A phenylalanine on a beta strand stood out at this site, an aromatic ring among mostly aliphatic, polar and charged neighbours. It belonged to the target, a nuclear transport factor 2 family protein from Gammaproteobacteria, and the binder was an 88-residue miniprotein. Every structure and binding effect described here was predicted by computation, not measured.

Target sequence: MSDTLNDVGSADWQQRRVLALLDECLVPGDVAKLKSLVSGDCRIVFPGFEGRGHAGVDELMSMIEQVFNGCPTKSYDLWIHDRRAVNVHGSLFGRMADGRRMNGTRYTDTFVFDDEGRITDWLVFNDLALLPPA

Starting binder: GSLKVHIIVNNKGRIKIYENIDNIDEVLDEILDSVDDDDSATVAYGTAISDSGSSNLTIDEELNRRELRRLLREIRRRVRRLRRRLRR

A model of the two together, with the target as the first chain:
């Protein structure tokens, strides 16, 4: 029962890790906890943004505060698991800072893990919903 | 700005990530060859232009090989169009 608790290849572990990062860290803005889940040289790619490591996390949080009126929430429609990676597709819900509403905007997130279970790549693609105003 | 193209292919529970794509034709041929006639694949591809914040995403689930070939042809056309525009 408990012999796979830290198994990076496990679908259950990967899903729990992603949900912890997104629901417990990113949405509430818990920067310290978010940094604890990523590697020190984690590659972070969002629309119009690329950063690395803990400095990349700080820059990401700043960008989210500028672009959104509160961090958007997500549905999790499809999970695709590999040995040390997971890709999730779904929809975004929330508001842009300029008032435009995200109500089902499509997204895909990909997470790659190291042997220690820390995220080394965090790749985010959104269907135009996150483009900042010119 | 530069064009970033990312293609994510899931076949039989294997996720393969294609990025920093120099030769689009070679990558698309590799993707097509990786999916057997009797199999299906889920493909997500995104394009983004740095410095503009512009991005697009397409997700196509459970594509058979014929449907995959059609999607890959569309991806090639779009990437070539975007690259041409950026060289102006």
């Amino acid at each position: 029962m408990s012999d796979t608790l830290n198994d990076v290849g496990s679908a259950d572990w990967q899903q729990r890790r992603v949900l912890a990062l997104l629901d417990e860290c990113l949405v509430p803005g818990d920067v310290a906890k978010l940094k604890s889940l990523v590697s020190g040289d984690c590659r972070i790619v969002f629309p119009g943004f690329e950063g690395r490591g803990h400095a990349g996390v700080d820059e990401l949080m700043s960008m989210i505060e500028q672009v959104f009126n509160g961090c958007p929430t997500k549905s999790y429609d499809l999970w695709i698991h590999d040995r040390r990676a997971v890709n999730v597709h779904g929809s975004l819900f929330g508001r842009m800072a300029d008032g435009r509403r995200m109500n089902g905007t499509r997204y895909t997130d990909t997470f790659v893990f190291d042997d220690e279970g820390r995220i080394t790549d965090w790749l985010v693609f959104n269907d135009l919903a996150l483009l900042p105003p010119a | 700005g530069s064009l970033k193209v990312h293609i994510i292919v899931n076949n039989k529970g294997r996720i393969k990530i294609y990025e920093n794509i120099d030769n689009i034709d070679e990558v698309l041929d590799e993707i097509l060859d990786s999916v057997d006639d009797d199999d299906s694949a889920t493909v997500a591809y995104g394009t983004a232009i740095s410095d503009s914040g512009s991005s697009n995403l397409t997700i196509d689930e459970e594509l058979n090989r014929r449907e995959l070939r059609r999607l890959l042809r569309e991806i090639r056309r779009r990437v070539r169009r975007l690259r041409r525009r950026l060289r102006r």

The starting design could not be placed on the target with any confidence. Each round made one or more swaps in the current lead, the best design up to that point, and was judged against it.

## Round 1: loop position 61

The swap p.Glu61Ser ranked worse than the starting design. It replaced a negatively charged side chain in a binder loop with a small, neutral hydroxyl. Neither version had a reliable pose, so contacts could not explain the drop.

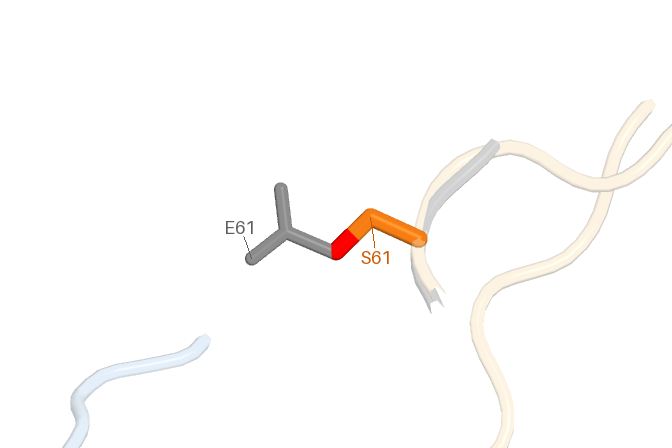
The p.Glu61Ser site with the old binder laid onto the new pose, old side chain gray and new orange; target residues, blue in close-ups, were too distant to draw. Here and below, any dashes link polar atoms that lie close in one sampled model; the text follows the consensus of the predictions, so the two can differ.

## Round 2: two strand positions

With p.Ile17Val + p.Thr42Ser, the modelled interaction got weaker. Each swap removed a methyl group, from the binder's second and third strands respectively. The placement stayed uncertain, and neither swap could be blamed individually.

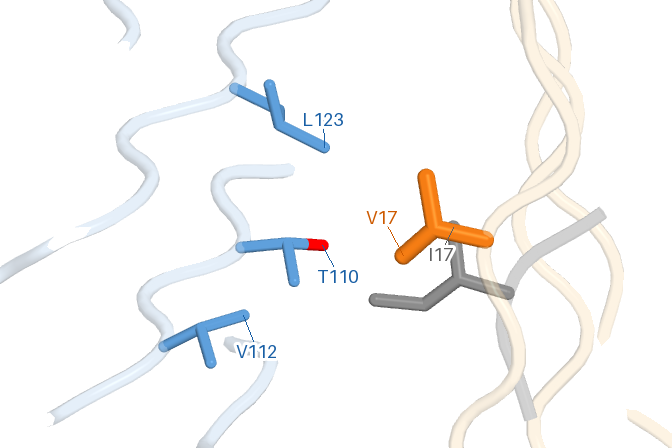
Binder p.Ile17Val beside target Thr110, Val112 and Leu123.

## Round 3: a shorter acid at 61

The ranking was essentially unmoved by p.Glu61Asp. Aspartate kept the charge that serine had removed, which hinted that charge mattered more than length here, though there was no dependable pose to support that reading. The starting design remained the current lead.

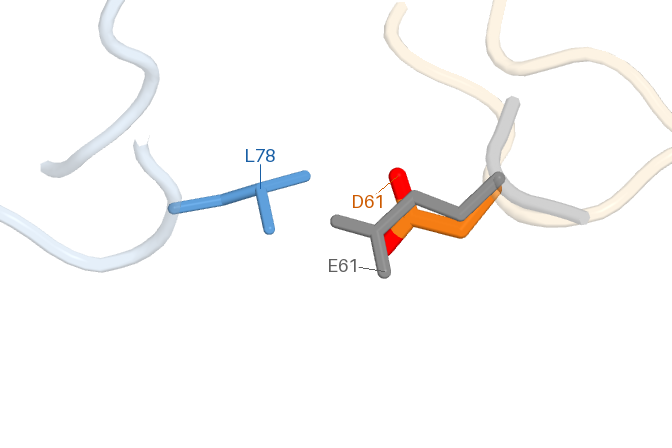
Binder p.Glu61Asp near target Leu78.

## Round 4: exchanging polarity

The pair p.Ile8Gln + p.Asn56Met was expected to hurt. The binder's first strand traded a hydrocarbon side chain for an amide, while its fourth traded an amide for a flexible hydrophobe. With the binding mode still unresolved, no particular contact could account for the result.

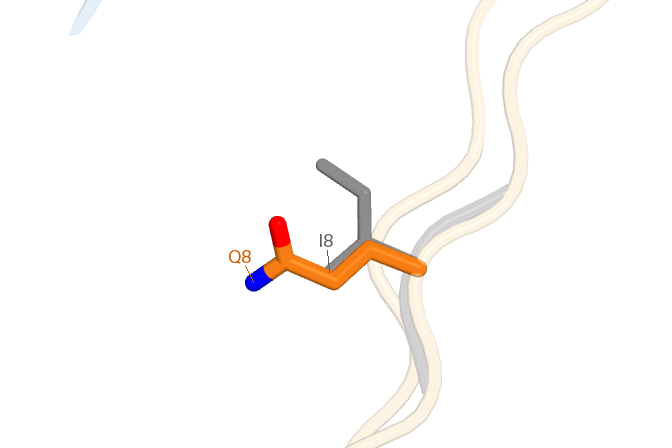
The p.Ile8Gln site with the old binder laid onto the new pose and no target residue near enough to draw.

## Round 5: lysine at 14

The conservative swap p.Arg14Lys ranked worse. It preserved the positive charge on the binder's second strand but exchanged a broad guanidinium group for a compact amine. Neither design settled convincingly on the target, leaving the cause unknown.

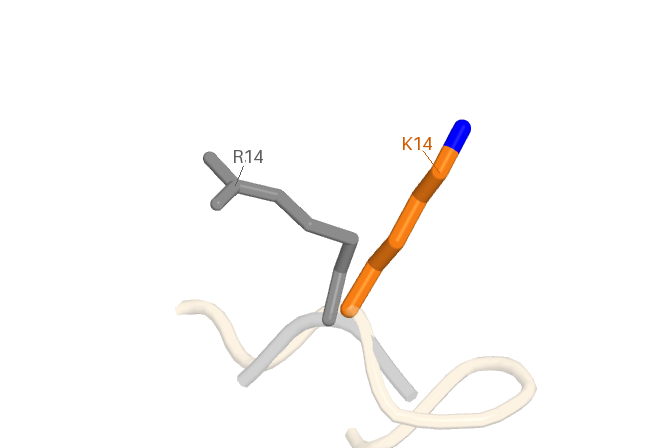
The p.Arg14Lys site with the old binder laid onto the new pose, too far from the target for any of its residues to appear.

## Round 6: a side chain at 53

After p.Gly53Leu, the modelled interaction got stronger. Where the glycine version had lacked a trustworthy placement, the new loop leucine rested against Val67 on a target helix. A hydrophobic foothold plausibly helped position the binder, and replacing glycine may also have restrained the loop. This design became the current lead.

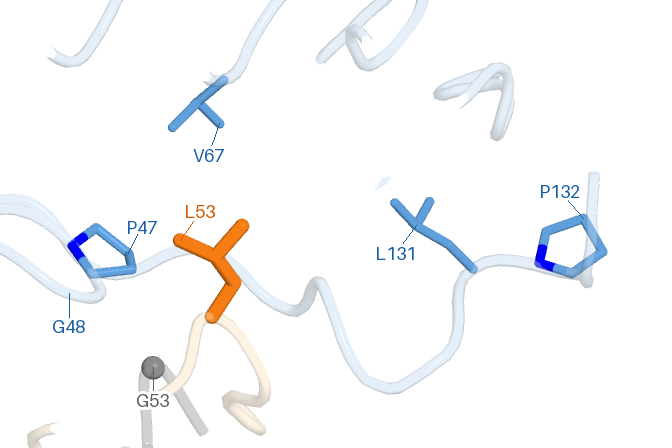
Binder p.Gly53Leu among target Pro47, Gly48, Val67, Leu131 and Pro132.

## Round 7: tryptophan at 48

Adding p.Ala48Trp made the design rank far better. Alanine, on the binder's third strand, had made no lasting contact with the target, whereas tryptophan reached target Pro47 and Phe125. An indole offers a broad face that suits both proline and phenyl rings, so it probably covered nonpolar surface that a methyl group could not reach. Trp48 was carried forward with Leu53.

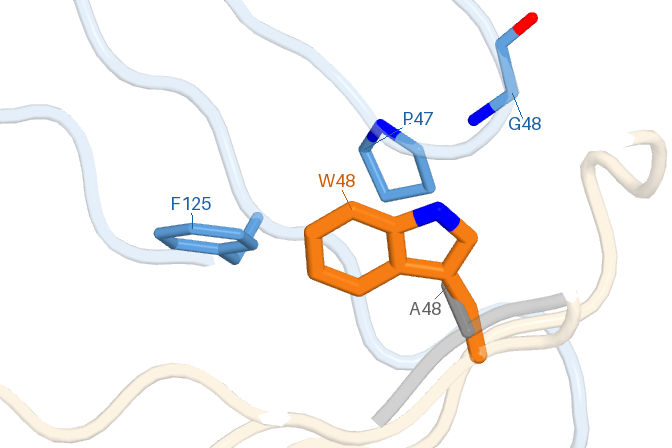
Binder p.Ala48Trp with target Pro47, Gly48 and Phe125.

## Round 8: an isomer at 8

The swap p.Ile8Leu weakened the modelled interaction. Isoleucine on the binder's first strand had leaned against target Phe125, but leucine lay against target Asn87 and Thr110 instead. Moving the branch point thus exchanged an aromatic partner for more polar ones, probably a poorer match for a hydrocarbon. Ile8 stayed.

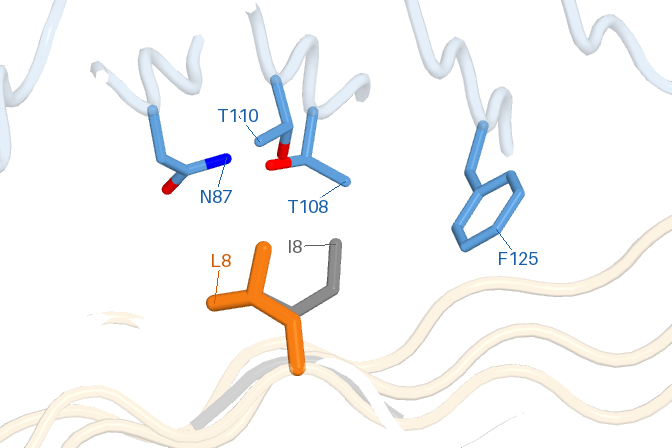
Binder p.Ile8Leu among target Asn87, Thr108, Thr110 and Phe125.

## Round 9: an amide at 15

The design carrying p.Ile15Gln ranked far worse. On the binder's second strand, Ile15 had nestled among target Ile80, Asp82, Ala85, Val86 and Asn87, with its backbone hydrogen-bonded to Asp82. With glutamine, the complex could no longer be placed reliably. Burying an amide is costly unless its hydrogen bonds are satisfied, so the swap had probably removed a hydrophobic anchor.

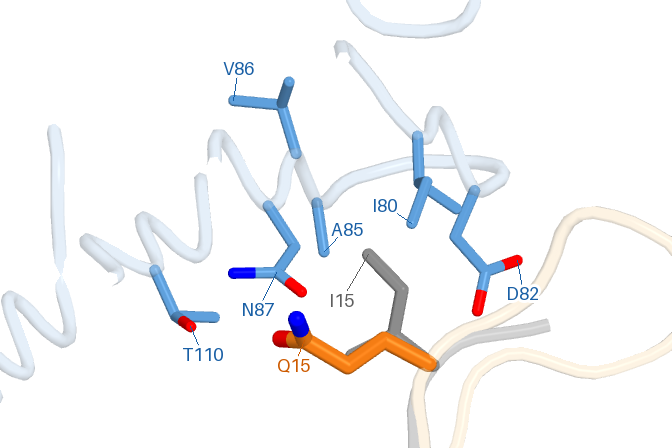
The p.Ile15Gln variant laid onto the earlier pose, with target Ile80, Asp82, Ala85, Val86, Asn87 and Thr110.

## Round 10: two aliphatic changes

Together, p.Ala44Leu + p.Leu53Ile were expected to hurt. Binder Ala44, on the third strand, had only grazed target His89 and Thr108, and leucine pressed more fully against them. Isoleucine at 53 kept the contact with target Val67. Elsewhere, binder Glu61 gained a hydrogen bond to target His89 but left target Leu78. Crowding at 44 or altered branching at 53 could have been responsible, but the contacts did not settle it, and neither swap was kept.

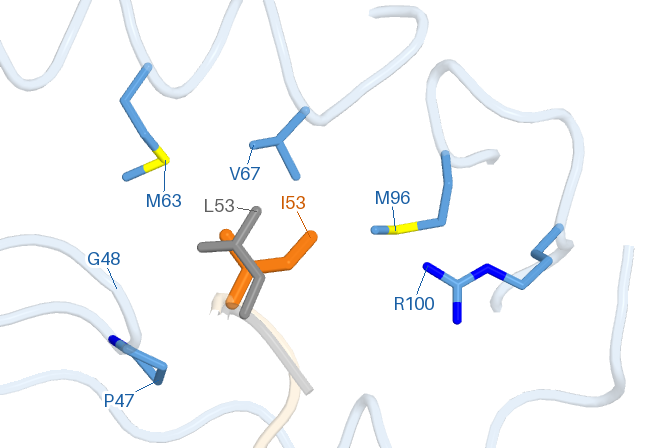
Binder p.Leu53Ile with target Pro47, Gly48, Met63, Val67, Met96 and Arg100.

## Round 11: neighbours on the second strand

The modelled interaction got far weaker with p.Arg14Tyr + p.Ile15Val. Binder Arg14 had formed a salt bridge with target Asp82, beside Ile15 in its seat between target Ile80 and Asn87. Tyrosine removed the charge, valine shortened the hydrophobe, and no credible pose remained. This fitted the sensitivity of position 15 in round 9, although the tyrosine could equally have contributed.

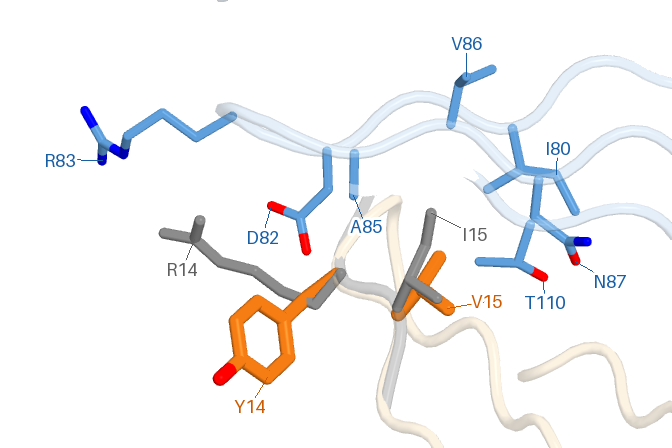
The p.Arg14Tyr + p.Ile15Val variant laid onto the earlier pose, with target residues including Ile80, Asp82, Arg83 and Asn87.

## Round 12: serine at 48

With p.Trp48Ser, the design ranked worse. Tryptophan's contacts with target Pro47 and Phe125 disappeared, and serine found no consistent partner. The salt bridge from binder Arg14 to target Asp82 went as well. Alanine and serine had now both trailed tryptophan, suggesting that this position needed reach and a broad nonpolar face.

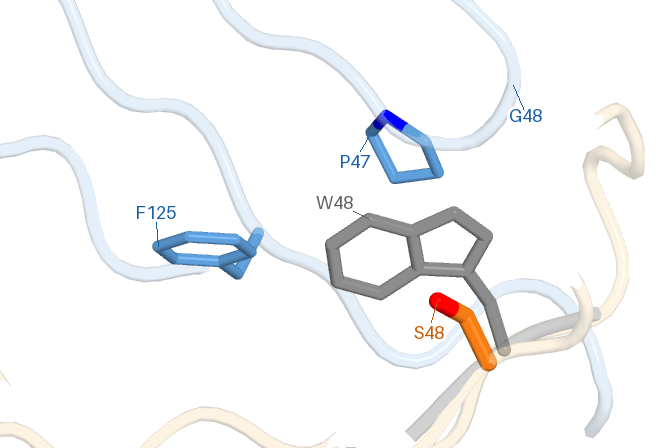
Binder p.Trp48Ser opposite target Pro47, Gly48 and Phe125.

## Round 13: lysine at 13

The swap p.Gly13Lys was expected to hurt badly. This binder loop glycine had brushed target His81 and Asp82, and lysine kept only a faint contact with Asp82, forming no salt bridge. So small a change in contacts did not explain so large a drop. Glycine may have allowed a backbone turn that positioned the following strand, and it was retained.

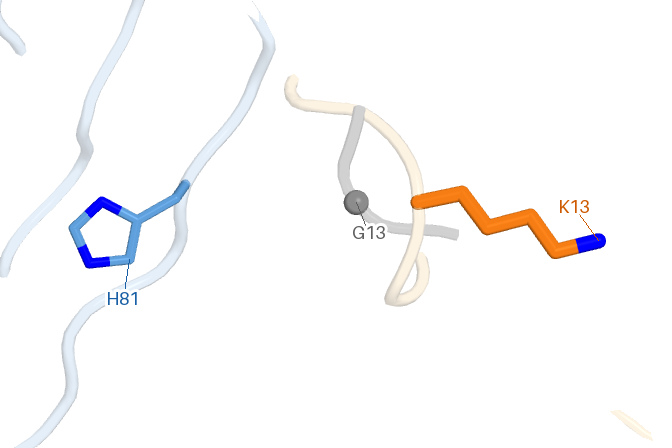
Binder p.Gly13Lys next to target His81.

## Round 14: tyrosine at 57

Introducing p.Leu57Tyr made the modelled interaction much weaker. Leucine, on the binder's fourth strand, had lain against target Arg106, Tyr107, Thr108, Phe125 and Asp127, with a backbone hydrogen bond to Asp127. Tyrosine kept all of this and added a hydrogen bond to the backbone of target Tyr107.

However, binder Ile8 lost touch with target Phe125, and binder Ser55 lost its main-chain hydrogen bond with target Leu128. The larger ring seemed to have been accommodated at the expense of the surrounding interface, and Leu57 stayed.

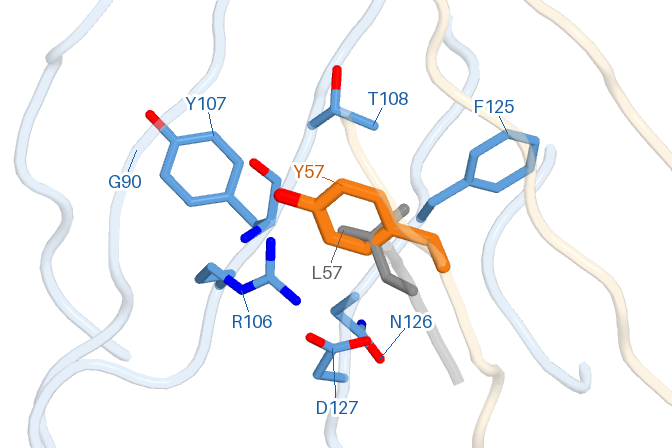
Binder p.Leu57Tyr among target residues including Arg106, Tyr107, Thr108, Phe125 and Asp127.

## Round 15: a strand and a helix

The combination p.Asn10Gly + p.Arg65Lys ranked better. On the binder's first strand, Asn10 had rested against target Ile80 and hydrogen-bonded to target Asn87, whereas glycine merely skimmed Ile80. Position 65, in the binder's second helix, had no persistent target contact with either side chain.

Binder Glu61 gained a salt bridge with target Arg106, while binder Arg14 lost its bridge with target Asp82. Removing the asparagine may have let the binder settle differently, but neither swap was tested alone. Both entered the current lead.

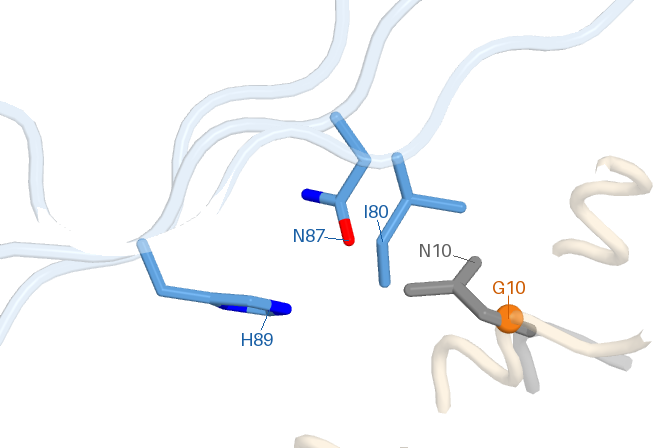
Binder p.Asn10Gly with target Ile80, Asn87 and His89.

## Round 16: position 14 revisited

In this background, p.Arg14Lys ranked about the same as the current lead. Arginine and lysine alike made only glancing contact with target Ile80, His81 and Asp82. With the salt bridge already gone, there was presumably little to distinguish them. The same swap had been expected to hurt in round 5, so its effect appeared to depend on context. Arg14 was kept.

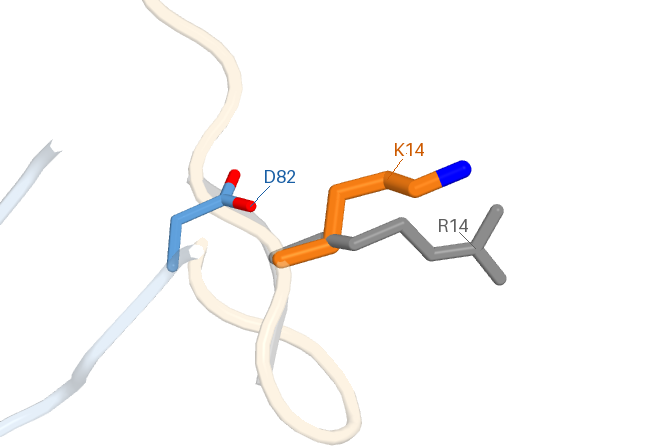
Binder p.Arg14Lys near target Asp82.

## The resulting design

The best design came from round 15 and carried p.Asn10Gly + p.Ala48Trp + p.Gly53Leu + p.Arg65Lys. It ranked far better than the start, and its interface was predicted with confidence.

Final binder: GSLKVHIIVGNKGRIKIYENIDNIDEVLDEILDSVDDDDSATVAYGTWISDSLSSNLTIDEELNKRELRRLLREIRRRVRRLRRRLRR

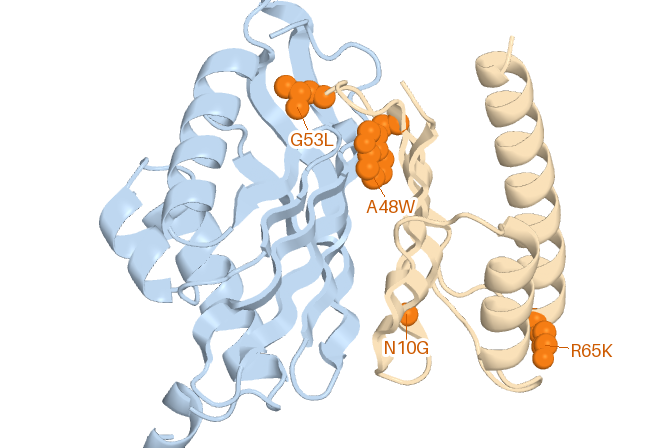
The whole final complex, target pale blue and binder pale orange, with side chains that differ from the start as orange spheres.

## What the predictions favored

The predictions favored nonpolar cover for target Phe125, supplied by binder His6, Ile8, Trp48 and Leu57. Shape mattered: position 48 did best with a large aromatic that also reached target Pro47, position 8 with beta-branched isoleucine, and position 57 with leucine. Binder Ile15 appeared to anchor a separate patch around target Ile80 and Ala85. Position 53 favored leucine over glycine, first meeting target Val67 and, in the final model, target Gly48 and Met63.

Polar contacts surrounded this core. Binder Ser52, Ser54 and Ser55 hydrogen-bonded to the target backbone around Gly48 and from Asn126 to Ala129, while binder Glu19 and Glu61 paired with target Arg43 and Arg106 respectively. Of these, only position 61 was varied, and an acid there outranked serine.

The models argued against small residues at binder position 48, a polar amide at 15, tyrosine at 57 and lysine in place of Gly13. They also cautioned against judging a swap by its own hydrogen bonds: the design that gained one at 57 ranked far worse, while the design that gave one up at 10 ranked better.